# Reading a nanobody interface on a Tai4 family protein

The target was a Tai4 family protein from Vibrionaceae, an immunity protein for a type VI secretion amidase. All structures and binding changes described here were computed, and none was measured at the bench.

Target sequence: MEIRRLVGSIGITLCSLSATASPLSTQSDEQLFKNFALASCIATYYKGSDVAKDAITAMQGYREFSELPLESFFEVSYLLEKDDMASYKSKNGSIIELAYCVDFSNSDGVKKLYAKAKSEL

Starting binder, a 125-residue nanobody numbered sequentially along its chain: QVQLQESGGGLVQAGGSLRLSCAASGGTFTGYIMGWFRQAPGKEREFVAASAGRVGFPYYADSVRGRFTISRDNAKNTVYLEMNSLKPEDTAVYYCAAKTLLGGKVTSSESYPFWGQGTQVTVSS

Predicted starting complex, target first:
């Protein structure tokens, strides 16, 4: 007669864990760090837009779900101060900010910052 | 060498709001991590918030998260601290500070070489 309480407790626990997980909680620290770098670039070069505001909010989420040191995320923001977008011009001379930002998130600079951050855990 | 000047402190009732400003001059503003610290009477100086890079990526002490907002205006070389839902425990002298990325923890006052003179915030019950 008391079997229903034990089964219910176990089932509730398992459902809670799988049902409440954020998509960000399943990402690796490396993926969170690369996504932070992308969002930082978008927030910087699309400043004043609704997408830039959304990118700043995303940066906070990527950091909050990461175990990497806080200072490592600040270093990504500084890395963007080194402007290297000249090679990302279209045929009419306009800068292709989105192409730059995607490549920045996969750059050797960001990879080196991630490796440094990982070594400091 | 950067110089920092705070303003906007004052007396406010509990539940009220204030906005602090910190104007920076000398040096490249976007190259600094800008921090807010506070010191209550008889207590150690404590971290409140920091903002980094051109984007102004923010970080907050747990005691103020959700109530305070740090922001920056790079064109004016100014960082702001918008303080909402103020409590008597927020009463302190608030200091603006600046550091580069080199060395030390963002939340540690010892890692900041540049400081303003402070502005008093008093929250009455």
């Amino acid at each position: 007669m008391e079997i229903r309480r034990l089964v219910g407790s176990i089932g509730i626990t398992l459902c809670s864990l799988s049902a409440t997980a954020s998509p960000l909680s399943t990402q690796s620290d490396e993926q969170l760090f690369k996504n932070f770098a992308l969002a930082s670039c978008i927030a910087t070069y699309y400043k004043g837009s609704d997408v830039a505001k959304d990118a700043i909010t995303a940066m906070q989420g990527y950091r909050e779900f990461s175990e990497l040191p806080l200072e490592s995320f600040f270093e990504v923001s500084y890395l963007l101060e080194k402007d290297d977008m000249a090679s990302y011009k279209s045929k009419n001379g306009s800068i292709i900010e989105l192409a730059y930002c995607v490549d920045f998130s996969n750059s050797d600079g960001v990879k080196k910052l991630y490796a440094k951050a990982k070594s400091e855990l | 060498q950067v110089q920092l000047q705070e303003s906007g402190g004052g007396l406010v009732q509990a539940g009220g709001s204030l906005r602090l400003s910190c104007a920076a001059s000398g040096g490249t503003f976007t190259g600094y991590i800008m921090g807010w610290f506070r010191q209550a009477p008889g207590k150690e100086r404590e971290f409140v918030a920091a903002s980094a890079g051109r984007v102004g990526f923010p970080y907050y002490a747990d005691s103020v998260r959700g109530r305070f907002t740090i922001s920056r205006d790079n064109a004016k070389n100014t960082v702001y601290l918008e303080m909402n839902s103020l409590k008597p425990e927020d009463t302190a002298v608030y200091y603006c500070a600046a550091k580069t990325l080199l060395g030390g923890k963002v939340t540690s006052s010892e890692s900041y070489p540049f400081w303003g003179q402070g502005t008093q915030v008093t929250v009455s019950s």

The starting design sat against a largely helical surface. Binder residues I33 (CDR1), A50, A52, F57 and Y59 (CDR2), and L101 and V106 (CDR3) surrounded target F74. Binder R54 and V55 reached toward target T44 and A43, while framework R65 formed a salt bridge with target E64.

Each mutant was made from and compared with the parent sequence, meaning the best design up to that point. Substitutions always refer to the binder.

## 1. A52T

In CDR2, A52 packed against target F74. Following A52T, the binder was predicted to bind far less tightly. No reliable pose emerged, so the new contacts were unknown. Threonine branches close to the backbone and may have been too bulky here.

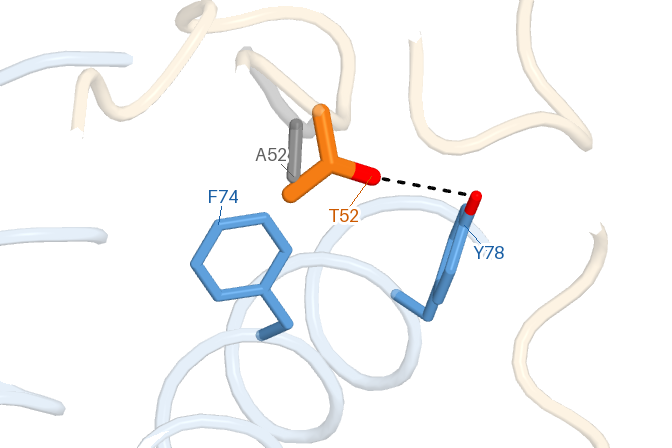
A52T is shown near target F74 and Y78, with the old side chain gray, the new one orange and target residues blue. Throughout, dashed lines are the polar contacts of just the one model drawn; the text counts only contacts that most of the models share.

## 2. A50K

A50, also in CDR2, touched the same target ring, F74. For the A50K mutant, predicted binding deteriorated sharply. The complex could not be modelled with confidence. A long, charged lysine was probably hard to accommodate where a methyl group had fitted.

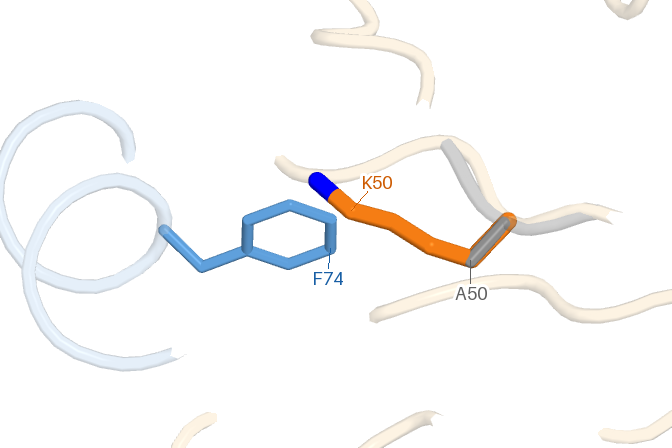
A50K is overlaid on the parent's pose beside target F74.

## 3. V55N

V55 in CDR2 made nonpolar contacts with target A43 and I56. Relative to the parent sequence, V55N greatly improved computed binding and was carried forward.

Asparagine kept both contacts, packed against target T44, and hydrogen-bonded to S40 and T44, including the S40 backbone. Binder P58 also came to rest on target I56. The amide probably satisfied polar groups that valine could only cover.

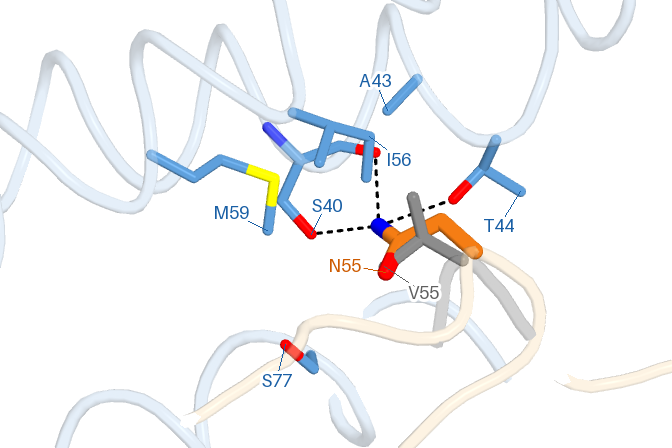
V55N is shown among target S40, A43, T44 and I56.

## 4. V106Y

V106 in CDR3 packed against target E71 and F74, and its backbone hydrogen-bonded to E71. V106Y was expected to impair binding severely.

Tyrosine still touched both residues, but the backbone bond disappeared. Binder F57 also lost target F74, and binder R65 lost its salt bridge. Despite new contacts elsewhere, the larger ring seemed to have unsettled the fit.

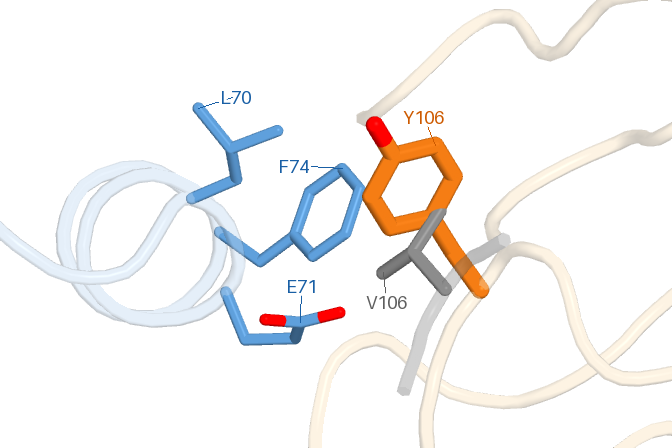
V106Y is shown beside target L70, E71 and F74.

## 5. Y59M

The ring of Y59 in CDR2 lay against target R63, L70 and F74. The modelling suggested that Y59M strongly hindered recognition. Methionine retained only L70, and binder A50 lost touch with target F74. A flexible, narrow chain was probably a poor replacement for a broad ring.

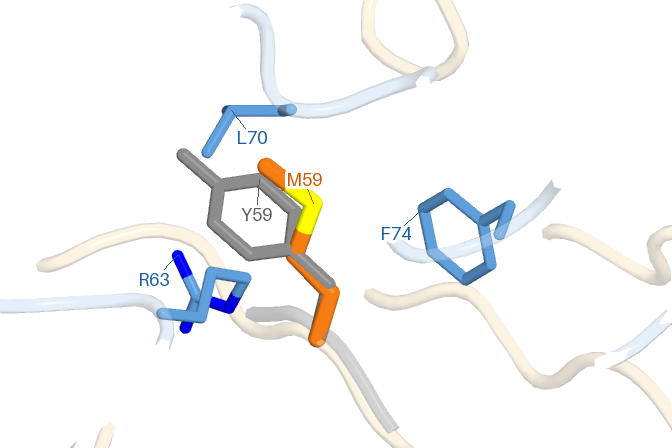
Y59M is shown with target R63, L70 and F74.

## 6. G31R/I33V/N55V

In CDR1, G31 grazed target Y78, while I33 packed on F74 and Y78 and made a backbone hydrogen bond to Y78. In CDR2, N55 bonded to target S40 and T44. Following G31R/I33V/N55V, the binder was predicted to bind much less tightly.

R31 made only glancing contacts, V33 preserved those of isoleucine, and V55 lost the hydrogen bonds. Reversal of the earlier gain at 55 was the likeliest cause, although the CDR1 substitutions were not tested separately.

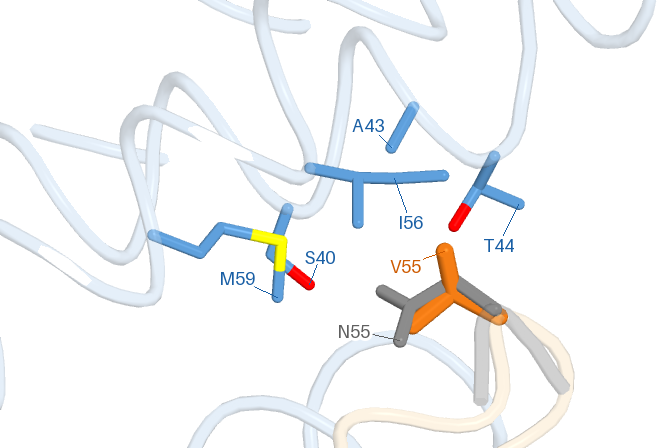
N55V is shown among target S40, A43, T44 and I56.

## 7. Y59L

Y59 still spanned target R63, L70 and F74. For the Y59L mutant, computed binding deteriorated greatly. Leucine kept L70 and F74 but missed R63, and a new backbone hydrogen bond from binder P58 to target Q60 did not compensate. Hydrophobicity alone appeared insufficient at 59.

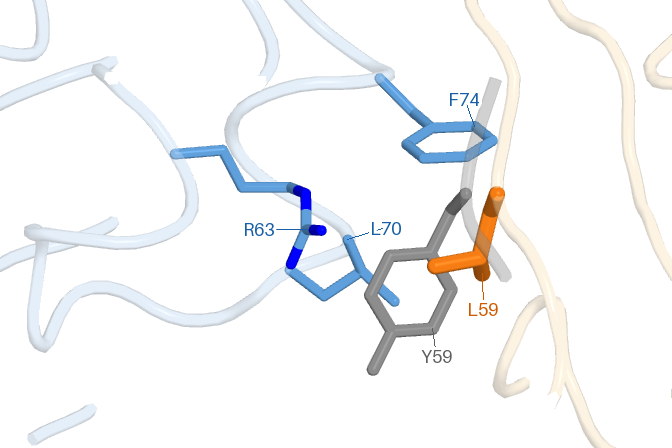
L59, introduced by Y59L, is shown near target R63, L70 and F74.

## 8. Y59D

Here an acid replaced the same tyrosine against target R63, L70 and F74. Relative to the parent sequence, predicted binding for Y59D deteriorated, though less than with methionine or leucine.

Aspartate formed a salt bridge with target R63 and still touched L70 and F74, while binder R54 and R65 lost polar links to target E81 and E64. Engaging R63 may have partly offset the missing ring.

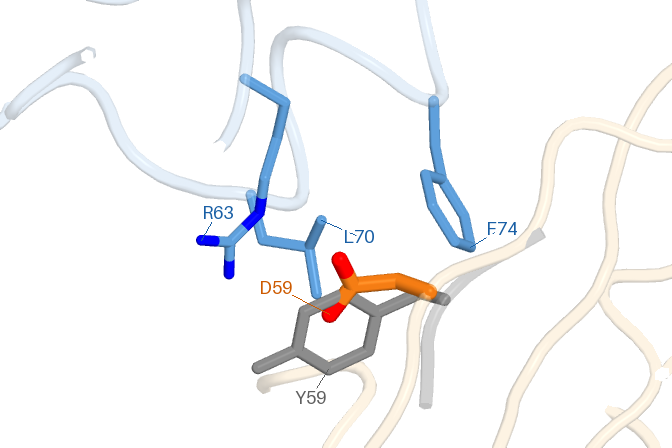
Y59D is shown next to target R63, L70 and F74.

## 9. T30V/N55S/P58W

T30 in CDR1 only brushed target Y78. In CDR2, N55 bonded to target S40 and T44, and P58 packed against I56 and Q60. T30V/N55S/P58W was expected to impair binding.

V30 remained peripheral, and W58 kept only target Q60. S55 made a backbone hydrogen bond to target T44 but no longer bonded to S40. Serine may have been too short, though no single substitution could be blamed.

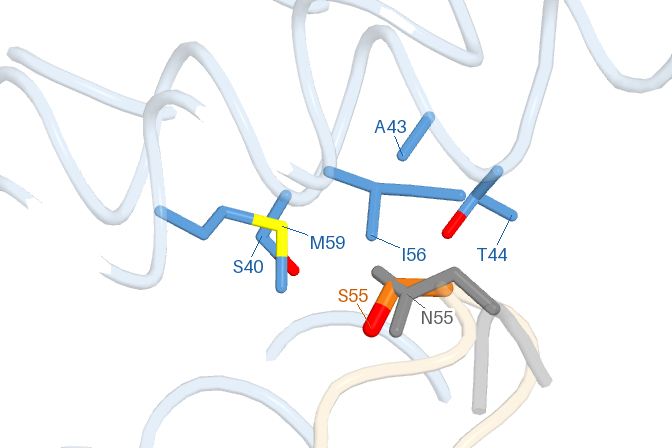
N55S is shown with target S40, T44 and M59.

## 10. G53N

G53 in CDR2 contributed only a backbone hydrogen bond to target Y78. The modelling suggested that G53N enhanced recognition, and this mutant became the parent sequence.

Asparagine hydrogen-bonded to target S77 and E81 and packed on Y78. Binder G31 and L101 gained backbone bonds to Y78, while binder R54 let go of E81. A neutral amide apparently made good use of this polar edge.

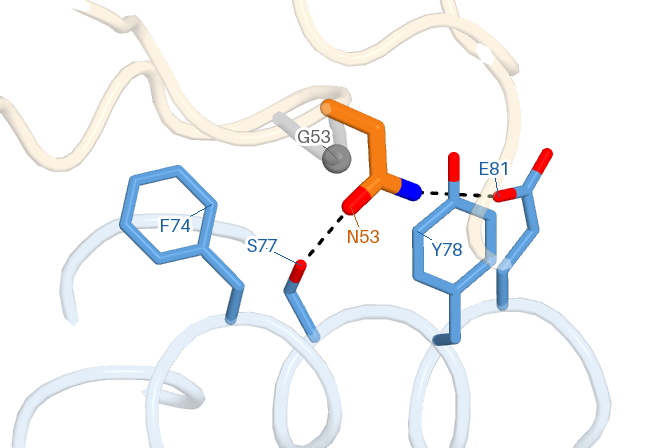
G53N is shown near target S77, Y78 and E81.

## 11. F57L

F57 in CDR2 nestled among target F36, M59, Q60, R63 and F74. Following F57L, the binder was predicted to bind far less tightly. No dependable pose was found. Leucine, smaller and not flat, probably could not fill the space occupied by the ring.

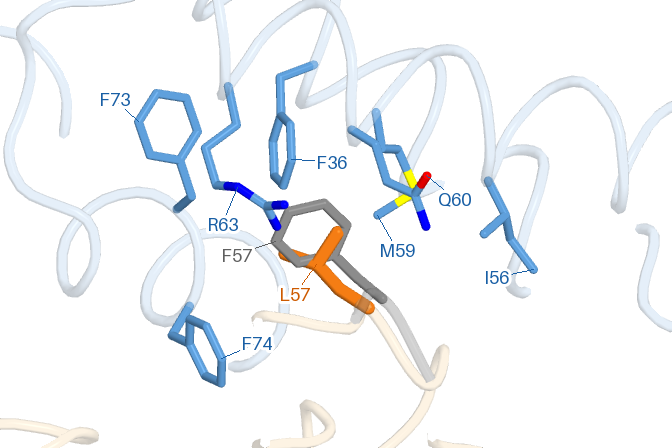
F57L is shown among target F36, M59, Q60, R63 and F74.

## 12. A50Y

A50 again presented its methyl group to target F74. For the A50Y mutant, computed binding deteriorated drastically, and its placement on the target was uncertain. Since both a charged chain and an aromatic ring had fared poorly at 50, size was the likely common problem.

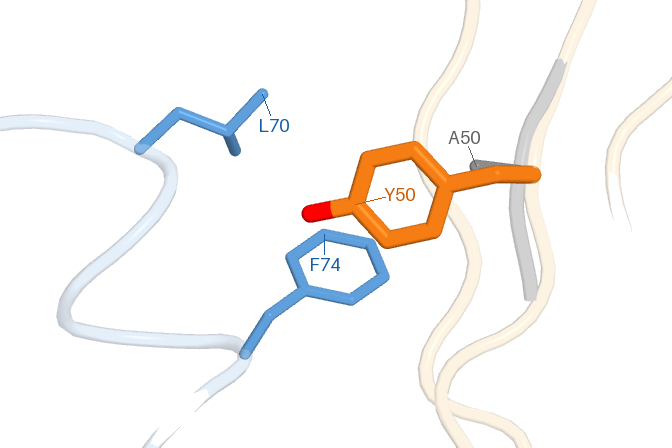
A50Y is overlaid on the parent's pose near target L70 and F74.

## 13. N53G/N55V/P58A

Within CDR2, N53 bonded to target S77 and E81, N55 bonded to S40 and T44, and P58 touched Q60. Relative to the parent sequence, predicted binding for N53G/N55V/P58A fell steeply.

G53 scarcely reached the target, V55 made only packing contacts, and A58 had no consistent partner. Undoing two individually favorable substitutions plausibly explained the decline, leaving the effect of P58A unresolved.

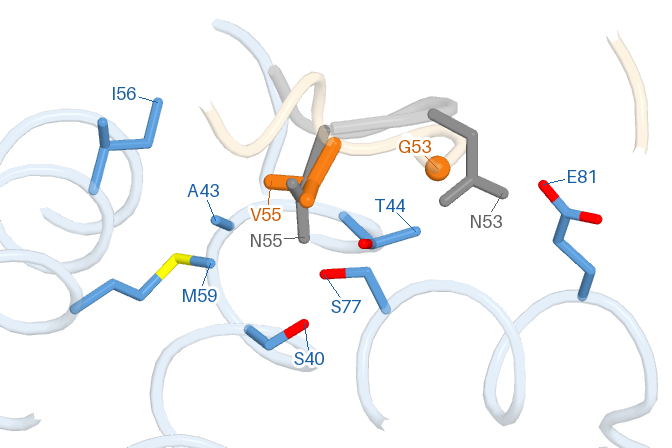
N55V and N53G are shown with target S40, T44, S77 and E81.

## 14. K105D

K105 in CDR3 packed against target E71. K105D was expected to impair binding heavily. The mutant yielded no trustworthy pose, but placing an acid beside the target glutamate could have caused repulsion as well as removing the packing.

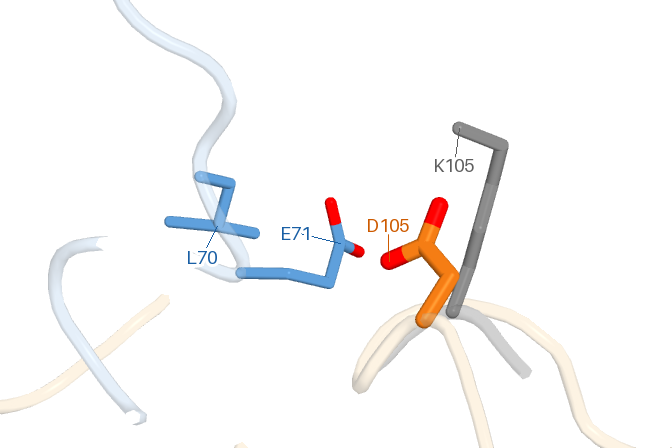
K105D is overlaid on the parent's pose beside target L70 and E71.

## 15. G31N/N53D/Y59E

The backbone of G31 bonded to target Y78, N53 bonded to S77 and E81, and Y59 covered R63, L70 and F74. The modelling suggested that G31N/N53D/Y59E greatly hindered recognition.

N31 had no stable contact. D53 kept its bond to target S77 but sat near the like charge of E81, and E59 formed a salt bridge with R63. Repulsion at 53 and loss of the ring at 59 may both have contributed.

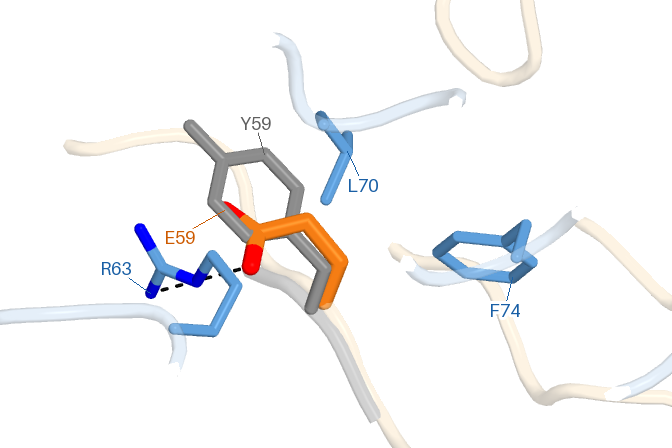
Y59E is shown with target R63, L70 and F74.

## 16. L101K

L101 in CDR3 packed on target E75 and Y78, with a backbone hydrogen bond to Y78. Following L101K, the binder was predicted to bind about as tightly as the parent sequence, which was retained.

Lysine kept both interactions with target Y78, lost E75 and formed no salt bridge. Its aliphatic stem probably stood in adequately for leucine.

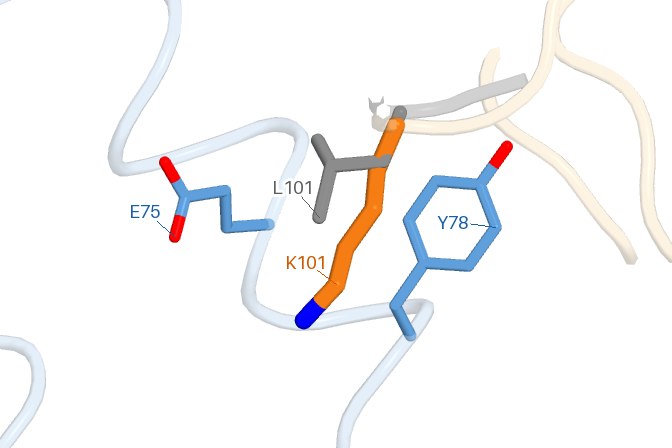
L101K is shown beside target E75 and Y78.

## 17. G31R/A52G/R54K

G31 bonded through its backbone to target Y78, A52 packed on F74, and R54 lay against T44 and Y45. For the G31R/A52G/R54K mutant, predicted binding improved, and all three substitutions were kept.

R31 preserved the backbone bond and added packing on target Y78, while G52 only skimmed F74. K54 kept target T44 and hydrogen-bonded to the backbones of S77 and L80, although binder N53 lost its bond to E81. Lysine's ammonium group suits backbone carbonyls, but the credit could not be divided among the substitutions.

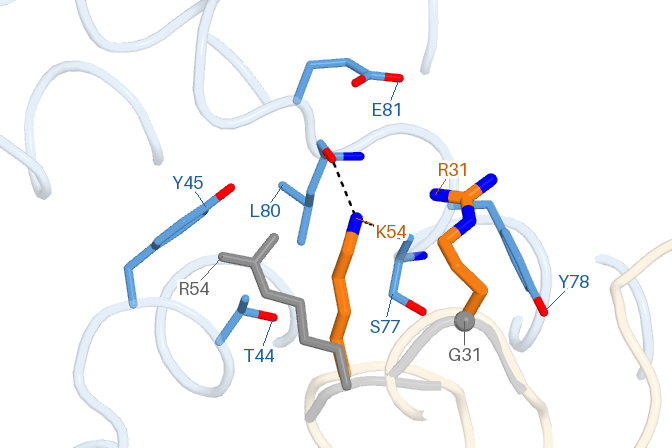
R54K and G31R are shown with target T44, S77, Y78 and L80.

## The best design and what the target wanted

The best design carried G31R/A52G/G53N/R54K/V55N. Its modelled interface was confident, and its predicted binding was far better than that of the starting design.

Final sequence: QVQLQESGGGLVQAGGSLRLSCAASGGTFTRYIMGWFRQAPGKEREFVAASGNKNGFPYYADSVRGRFTISRDNAKNTVYLEMNSLKPEDTAVYYCAAKTLLGGKVTSSESYPFWGQGTQVTVSS

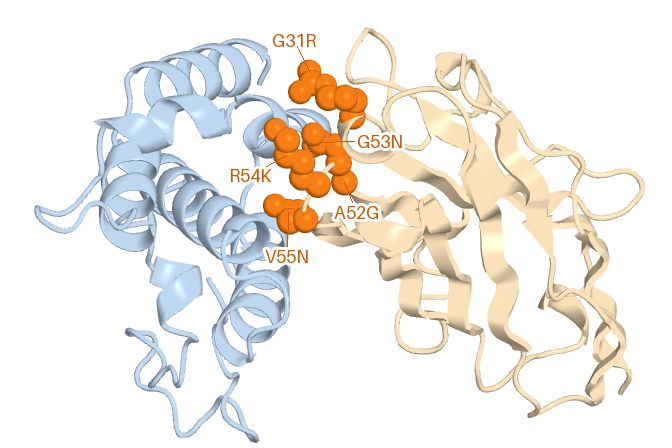
The final complex is shown with the target pale blue, the binder pale orange and side chains that differ from the start as orange spheres.

The predictions favored a close-fitting core around target F74. The binder needed aromatic rings at 57 and 59, with F57 reaching toward target F36 and M59, and Y59 spanning R63, L70 and F74. Small residues suited the neighboring positions: alanine at 50, alanine or glycine at 52, and valine at 106.

Around that core, the predictions favored neutral amides. Binder N55, bonded to target S40 and T44, gave the largest gain, and N53 added another beside target S77 and Y78. Binder R31 and K54 were favorable as part of a combination with G52, while position 101 accepted leucine or lysine.

The predictions disfavored extra bulk at binder positions 50, 52 and 106, and the loss of either aromatic ring, even in exchange for a salt bridge at 59. They also argued against acids near the target's glutamates, at 105 beside E71 and, less certainly, at 53 beside E81.